Target, aklanonic acid methyl ester cyclase DauD: MSAEENKALIRRFFEAIDHACKAGNADILDEFLAPDFVEHNPFPGIPPTRDGWKQAFMSFVAGAPGYHIVEDLIAEGDKVAGRITAYGKHEGDLFGIPATGKEIRMTGMAIWRIADGKIVEHWHETDQLGLLQQLGVIPALDQPE

Starting minibinder: MTELEKQLKRLEIAKEGLQNNLRAFSDVIMEFEDSGSEDDSEIYKALKERNNKNQDAYFEVTQYIKELEEEIKEEKEKS

Predicted structure:
């Protein structure tokens, strides 16, 4: 598959993610995640599987329902790297922090490996430190003096 | 739990998150470096830039944790 086709798949994946968030159901994501999908950086206690990824997603939806912006995509070979921003409202527990009611903006980077029109592997990181600073539970670390 | 102890616990959670971030892409980074393809990859460049930012943040959080631990120790010694 071409680089542009792989990027298009990831854009459709995030459209499906935002739809699933509104619907409260992650089953549509099975159209994108392969049955043997592997998450290489699962959150603690989450299986590194397709069902595990869907579980983590639904937990995030419960904590901060919202939407995603795909900021940048780079496609090389069978991999796509993306810079993603999530927007939501902190309405439930999120990373162990009780709801604050604040609007939040969480940035992250991910890599997807694509095979046979499906996502087969995923790596990610999120700016959890920046999120905790936004919520006012940790001060800015670059404070002078 | 005091306010300083609550803050320390939150920083330890942030430190753990940064450790996870620093490891998140290690397999992919190593694949590029082992194949010698890093100079031709925009993905590799983006990963290394992000990893450098995470390393800087991890260092700063670690230093702040040390300072907070000393402050907590001093408060306990006063009481």
């Amino acid at each position: 598959m071409s680089a542009e086709e792989n990027k298009a798949l990831i854009r459709r994946f995030f459209e499906a993610i935002d739809h699933a968030c509104k619907a409260g159901n992650a089953d549509i994501l099975d159209e994108f995640l392969a049955p043997d999908f592997v998450e290489h950086n699962p959150f603690p206690g989450i299986p590194p599987t397709r069902d595990g990824w869907k579980q983590a997603f639904m937990s995030f939806v419960a904590g901060a329902p919202g939407y995603h912006i795909v900021e940048d995509l780079i496609a090389e070979g069978d991999k796509v790297a993306g810079r993603i921003t999530a927007y939501g409202k902190h309405e439930g527990d999120l990373f162990g922090i009780p709801a604050t009611g604040k609007e939040i903006r969480m940035t992250g980077m991910a890599i997807w490996r694509i095979a046979d029109g499906k996502i087969v592997e995923h790596w990610h990181e999120t700016d959890q430190l920046g999120l905790l600073q936004q919520l006012g539970v940790i001060p800015a670390l670059d404070q002078p003096e | 739990m005091t306010e300083l102890e609550k803050q320390l616990k939150r920083l330890e959670i942030a430190k753990e998150g940064l450790q996870n971030n620093l490891r998140a892409f290690s397999d992919v980074i190593m694949e590029f470096e082992d194949s010698g393809s890093e100079d031709d990859s925009e993905i590799y460049k983006a990963l290394k830039e992000r990893n450098n930012k995470n390393q800087d943040a991890y260092f700063e959080v670690t230093q702040y944790i040390k300072e907070l631990e000393e402050e907590i120790k001093e408060e306990k010694e006063k009481s």

All structures and binding outcomes here are computed predictions, with no measurements behind them.

Does changing the binder's Phe25 to Ser leave its affinity intact?

Prediction: No, computed affinity drops sharply. From the first helix, Phe25 rests against the target's Met109, Ala110, Ile111, Trp123, His124 and Glu125. Serine only grazes Glu125, probably leaving this largely nonpolar patch uncovered.

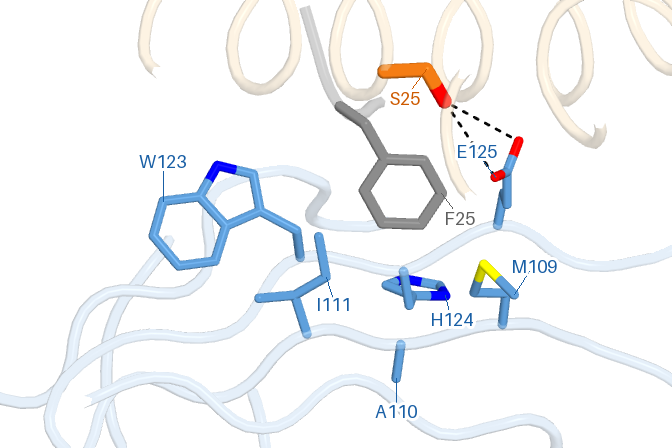
Phe25 to Ser, with the old side chain gray, the new one orange and target residues, including Met109, Ile111 and Trp123, blue. The close-ups each come from a single predicted structure, whose polar contacts are dashed; the description keeps to bonds found in a majority of the models.

Is the candidate with Leu47 to Gln expected to bind more strongly?

Prediction: No, it appears to bind far more weakly. Leu47, in the second helix, lies against the target's Met109 and Ile111, whereas glutamine hardly reaches Met109. The binder's Phe25 also loses contact with target Trp123. A polar amide seems ill suited to these greasy neighbors.

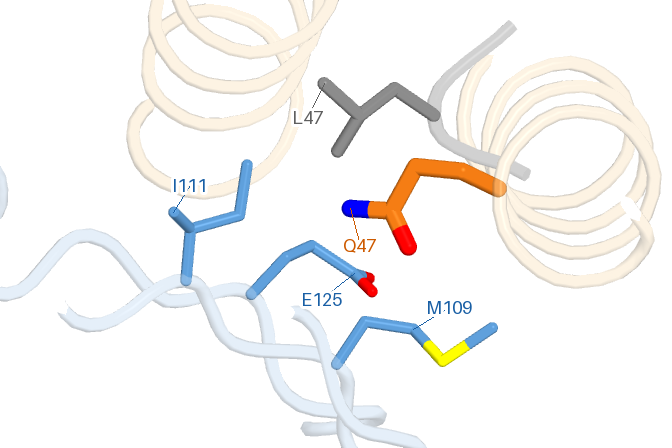
Leu47 to Gln beside target Met109, Ile111 and Glu125.

Is Arg50 to Met in the binder harmful or helpful to the complex?

Prediction: Very harmful. Arg50, in the second helix, touches the target's Met109 and forms a salt bridge with its Glu125. Uncharged methionine cannot form that bridge, a plausible cause, though this candidate cannot be placed reliably on the target.

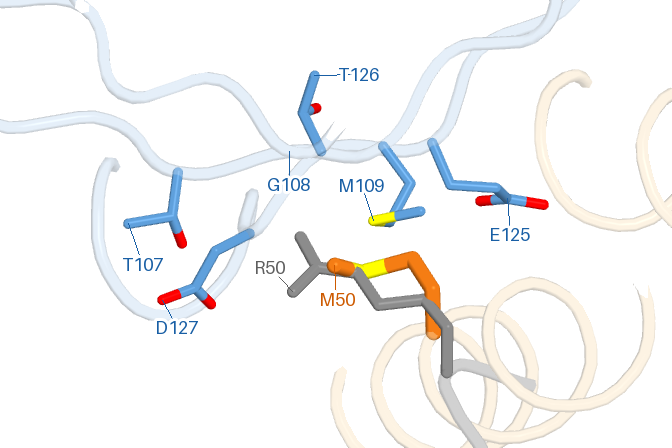
Arg50 to Met near target Met109 and Glu125.

What do Ile13 to Leu and Asp27 to Val together do to the binder's affinity?

Prediction: They lower the modelled affinity. In the first helix, Ile13 brushes the target's Gln128, and Asp27 its His40 and Trp123. Neither replacement keeps a steady contact, but such faint interactions explain little, and neither change can be singled out.

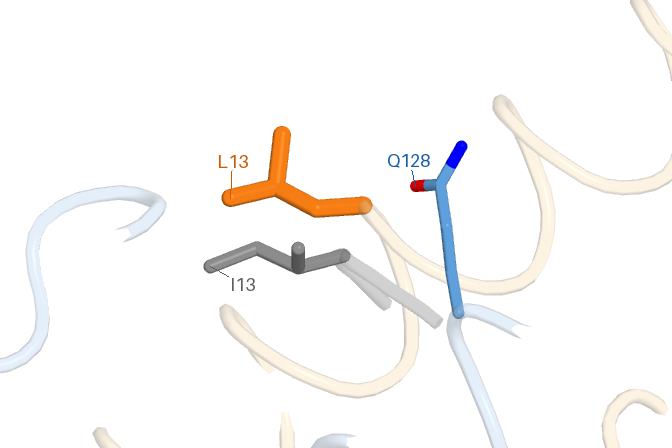
Ile13 to Leu near target Gln128.

Which direction does binding move with Ala24 to Pro and Asp27 to Ile in the binder's first helix?

Prediction: Steeply downward in the model. Ala24 sits against the target's Asn41, and Asp27 skims its His40 and Trp123; the candidate has no dependable bound arrangement. Proline may disrupt the helix, although its effect is not isolated.

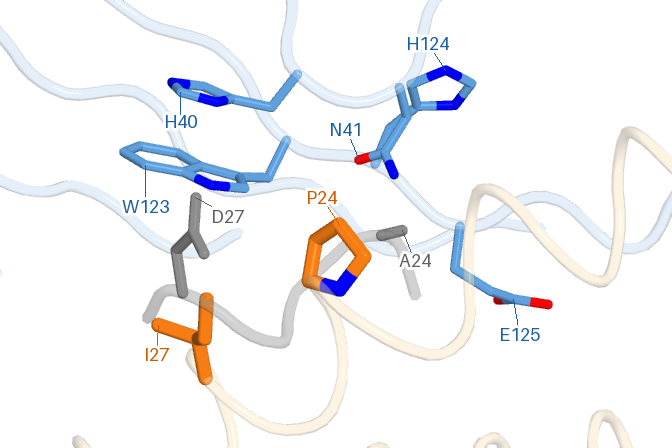
Ala24 to Pro and Asp27 to Ile near target His40, Asn41 and Trp123.

Do Phe25 to Ala and Glu42 to Asp make the binder stick better?

Prediction: No, expected binding is much worse. Of the ring's target partners, alanine keeps only Glu125. At the start of the second helix, Glu42 touches target Ile74 and makes a backbone hydrogen bond to target Glu76; Asp42 does neither. The binder shifts, and its Ser41 and Ile43 also lose their bonds to Glu76. Given the serine result, the missing ring is the likelier cause.

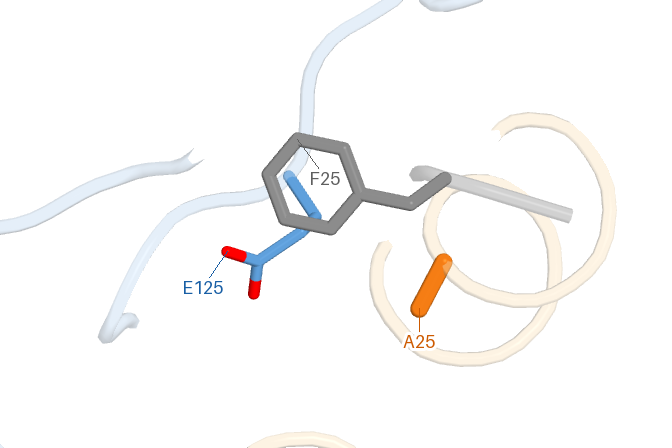
Phe25 to Ala near target Glu125, with the old binder laid onto the new pose.

Does the binder's affinity survive Ala24 to Thr together with Leu47 to Tyr?

Prediction: No, computed affinity falls greatly. Thr24 keeps target Asn41 and hydrogen-bonds to the backbone of target His124. Tyr47 keeps target Met109 and bonds to the backbone of Ala110, but loses Ile111. Meanwhile, binder residues 41 to 43 lose their hydrogen bonds to target Glu76. The larger side chains may disturb the fit more than new bonds can repay.

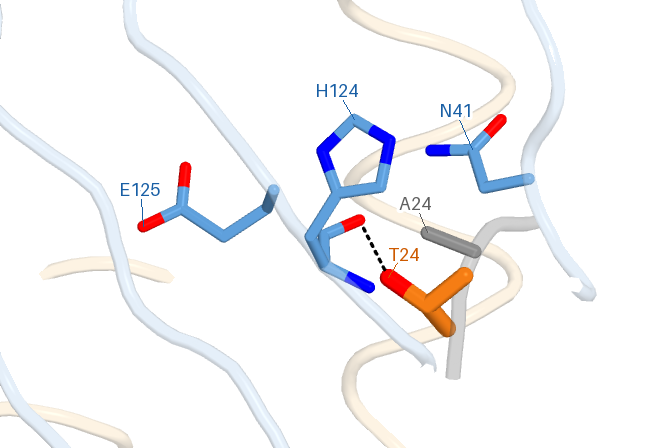
Ala24 to Thr beside target Asn41, His124 and Glu125.

Is the candidate with Phe25 to Asp predicted to bind more strongly?

Prediction: No, it appears far weaker. No trustworthy placement emerges, so the new contacts are unknown. Like serine and alanine, aspartate lacks the ring that covers the target's Met109, Ile111 and Trp123, and its charge could also repel target Glu125.

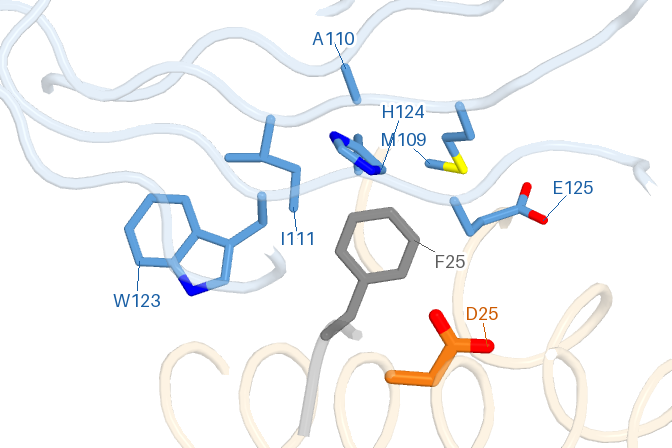
Phe25 to Asp, laid onto the earlier design's pose, near target Met109, Trp123 and Glu125.

Does pairing Arg50 to Met with Glu71 to Leu in the binder harm or help the complex?

Prediction: It harms it severely. The binder shifts, and Met50 nestles among the target's Met109, Ala110, Ile111, His124 and Glu125. Arginine's salt bridge is gone, as is one between binder Glu31 and target Lys79, and broader packing apparently cannot compensate. Position 71, late in the second helix, makes no lasting target contact either way.

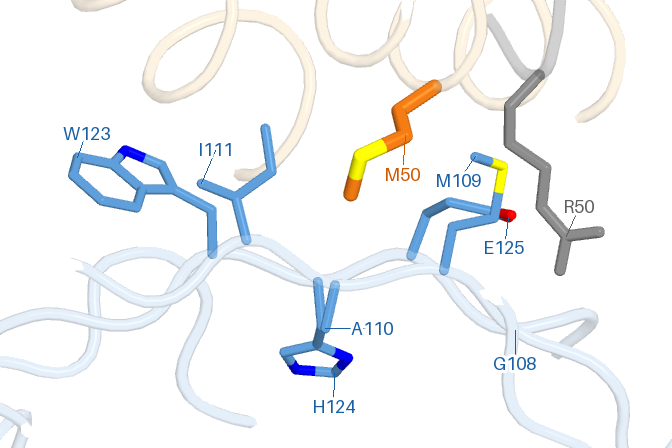
Arg50 to Met among target Met109, Ile111, His124 and Glu125.

What does Asn20 to Asp do to the binder's affinity?

Prediction: It leaves modelled affinity about unchanged. Asn20, in the first helix, only grazes the target's Asn41, so little seems lost when aspartate lets go. Binder Arg10 gains a hydrogen bond to the backbone of target Val137, without evident benefit. The starting design remains the template, the best design so far and the basis for each candidate.

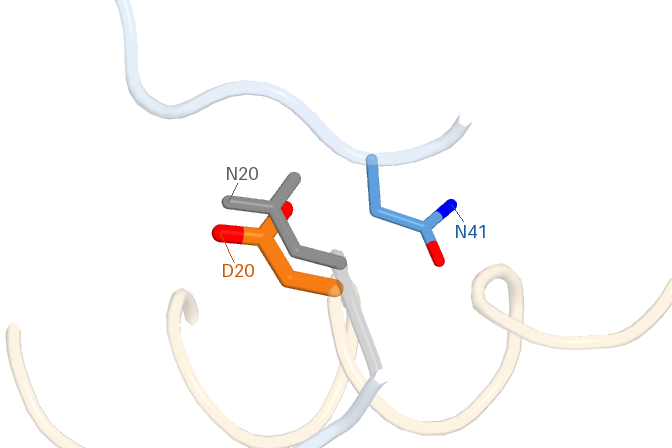
Asn20 to Asp near target Asn41.

Which way does binding move with Ala57 to Gln in the binder?

Prediction: Upward, as computed. Ala57, in the second helix, scarcely reaches the target's Leu129. The longer glutamine settles against it, plausibly filling spare room at the interface. This candidate becomes the template.

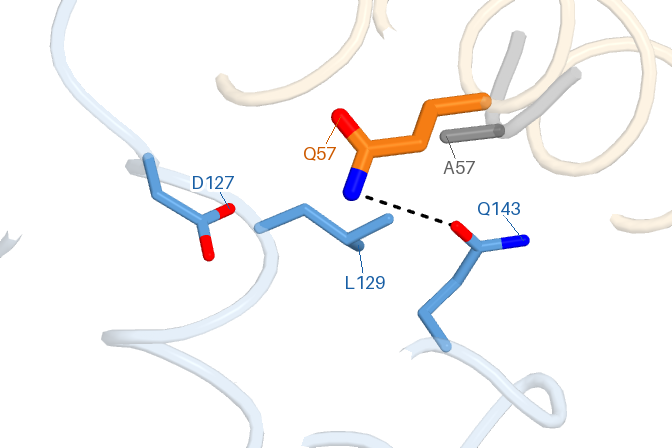
Ala57 to Gln beside target Asp127, Leu129 and Gln143.

Do Gly17 to Leu and Asp40 to Gly make the binder stick better than this template?

Prediction: Yes, expected binding improves. Gly17, in the first helix, hardly meets the target's Gln128, while leucine presses against its Phe43, Pro44 and Gln128. In the binder's loop, Gly40 gives up aspartate's faint contact with target Glu76. Added packing, a steadier helix or less charge repulsion could each contribute, even though binder Gln57 loses its contact with target Leu129. Both changes join the template.

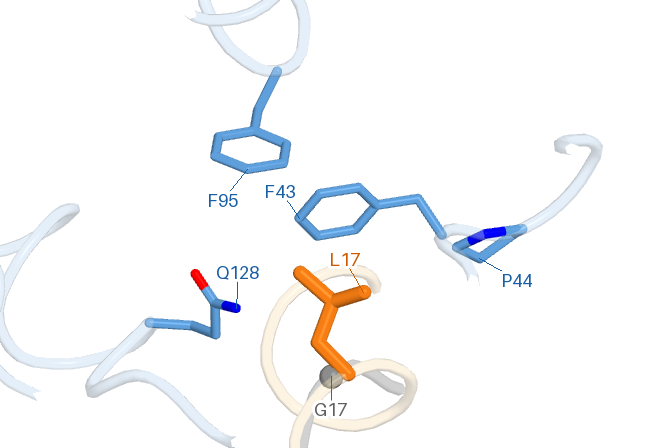
Gly17 to Leu beside target Phe43, Pro44 and Gln128.

Do Ile13 to Arg and Arg50 to Met leave the template's affinity intact?

Prediction: No, modelled affinity drops heavily. Position 13 has no steady target contact before or after. Met50 still touches the target's Met109 and Glu125 but lacks the salt bridge, and binder Leu47 loses Met109. The missing positive charge is again the likely culprit.

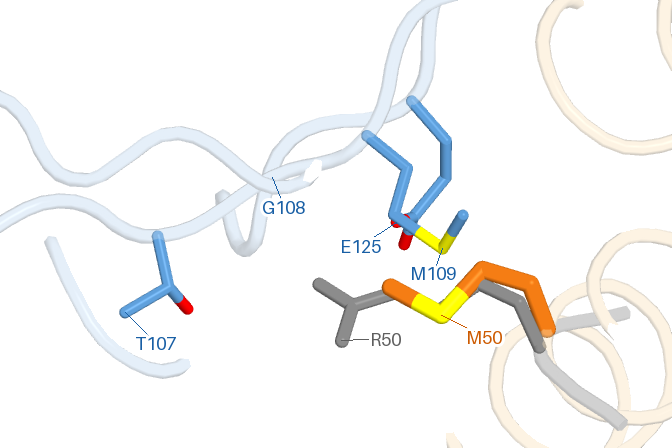
Arg50 to Met beside target Thr107, Met109 and Glu125.

Is the candidate with Glu42 to Asp alone expected to bind more strongly?

Prediction: No, it appears comparable, and the template stays. Aspartate preserves the contact with target Ile74 and the backbone hydrogen bond to target Glu76, despite lying near Glu76's like charge. This supports the inference that losing Phe25 drove the earlier paired result.

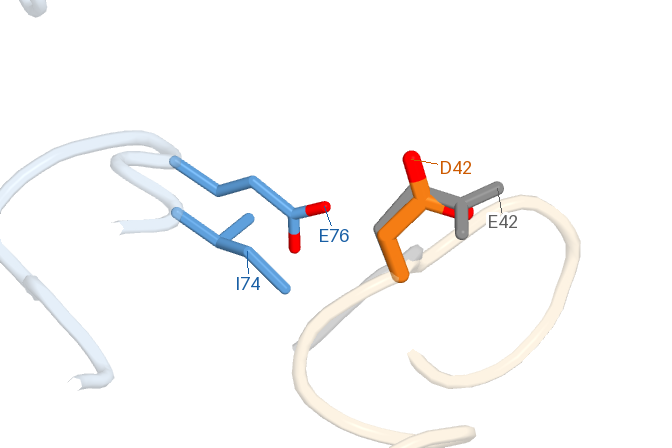
Glu42 to Asp beside target Ile74 and Glu76.

Is Glu16 to Leu in the binder harmful or helpful to the complex?

Prediction: Neither; it is roughly neutral and is not kept. Either side chain at this first-helix position merely brushes the target's Pro44. Binder Asn21 gains a hydrogen bond to target Gln128, and binder Gln57 regains target Leu129, with no clear payoff.

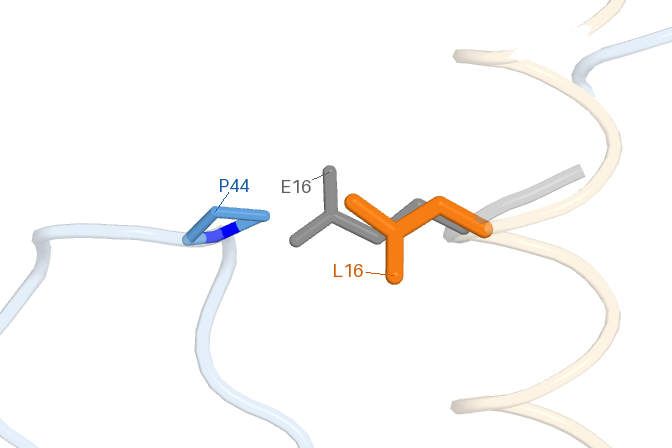
Glu16 to Leu near target Pro44.

What does Leu17 to Ala do to the template's affinity?

Prediction: Computed affinity stays about level, and Leu17 is retained. Alanine keeps the target's Gln128 but gives up its Phe43 and Pro44, so those contacts seem dispensable. The earlier gain may instead reflect replacing a flexible helical glycine, removing Asp40, or both.

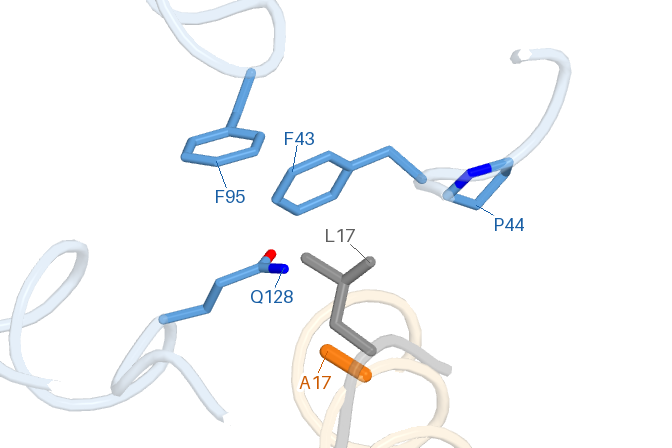
Leu17 to Ala beside target Phe43, Pro44 and Gln128.

The best design overall carries Gly17 to Leu, Asp40 to Gly and Ala57 to Gln: MTELEKQLKRLEIAKELLQNNLRAFSDVIMEFEDSGSEDGSEIYKALKERNNKNQDQYFEVTQYIKELEEEIKEEKEKS

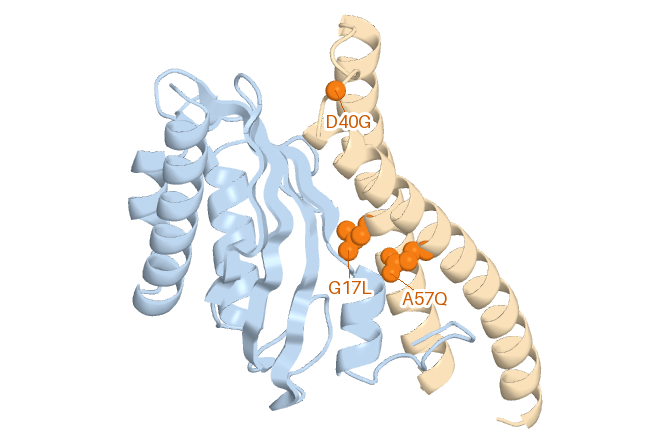
The whole final complex, with the target pale blue, the binder pale orange and side chains that differ from the start as orange spheres.

The predictions favor a binder that covers the target's Met109, Ile111 and Trp123 with well-fitted nonpolar side chains: an aromatic ring at position 25 and leucine at 47. Beside these, they favor a positive arginine at 50 to pair with target Glu125, and a turn at binder residues 41 to 43 that hydrogen-bonds to target Glu76, with either glutamate or aspartate at 42.

Further predicted gains come from glutamine at 57, which hydrogen-bonds to target Asp127 in the final model, and from leucine or alanine at 17 alongside glycine at 40. Binder positions 16 and 20 tolerate the changes tried. The predictions argue against small or charged residues at 25, glutamine at 47 and methionine at 50 and, less certainly, against proline within the first helix or added bulk that costs the bonds to target Glu76.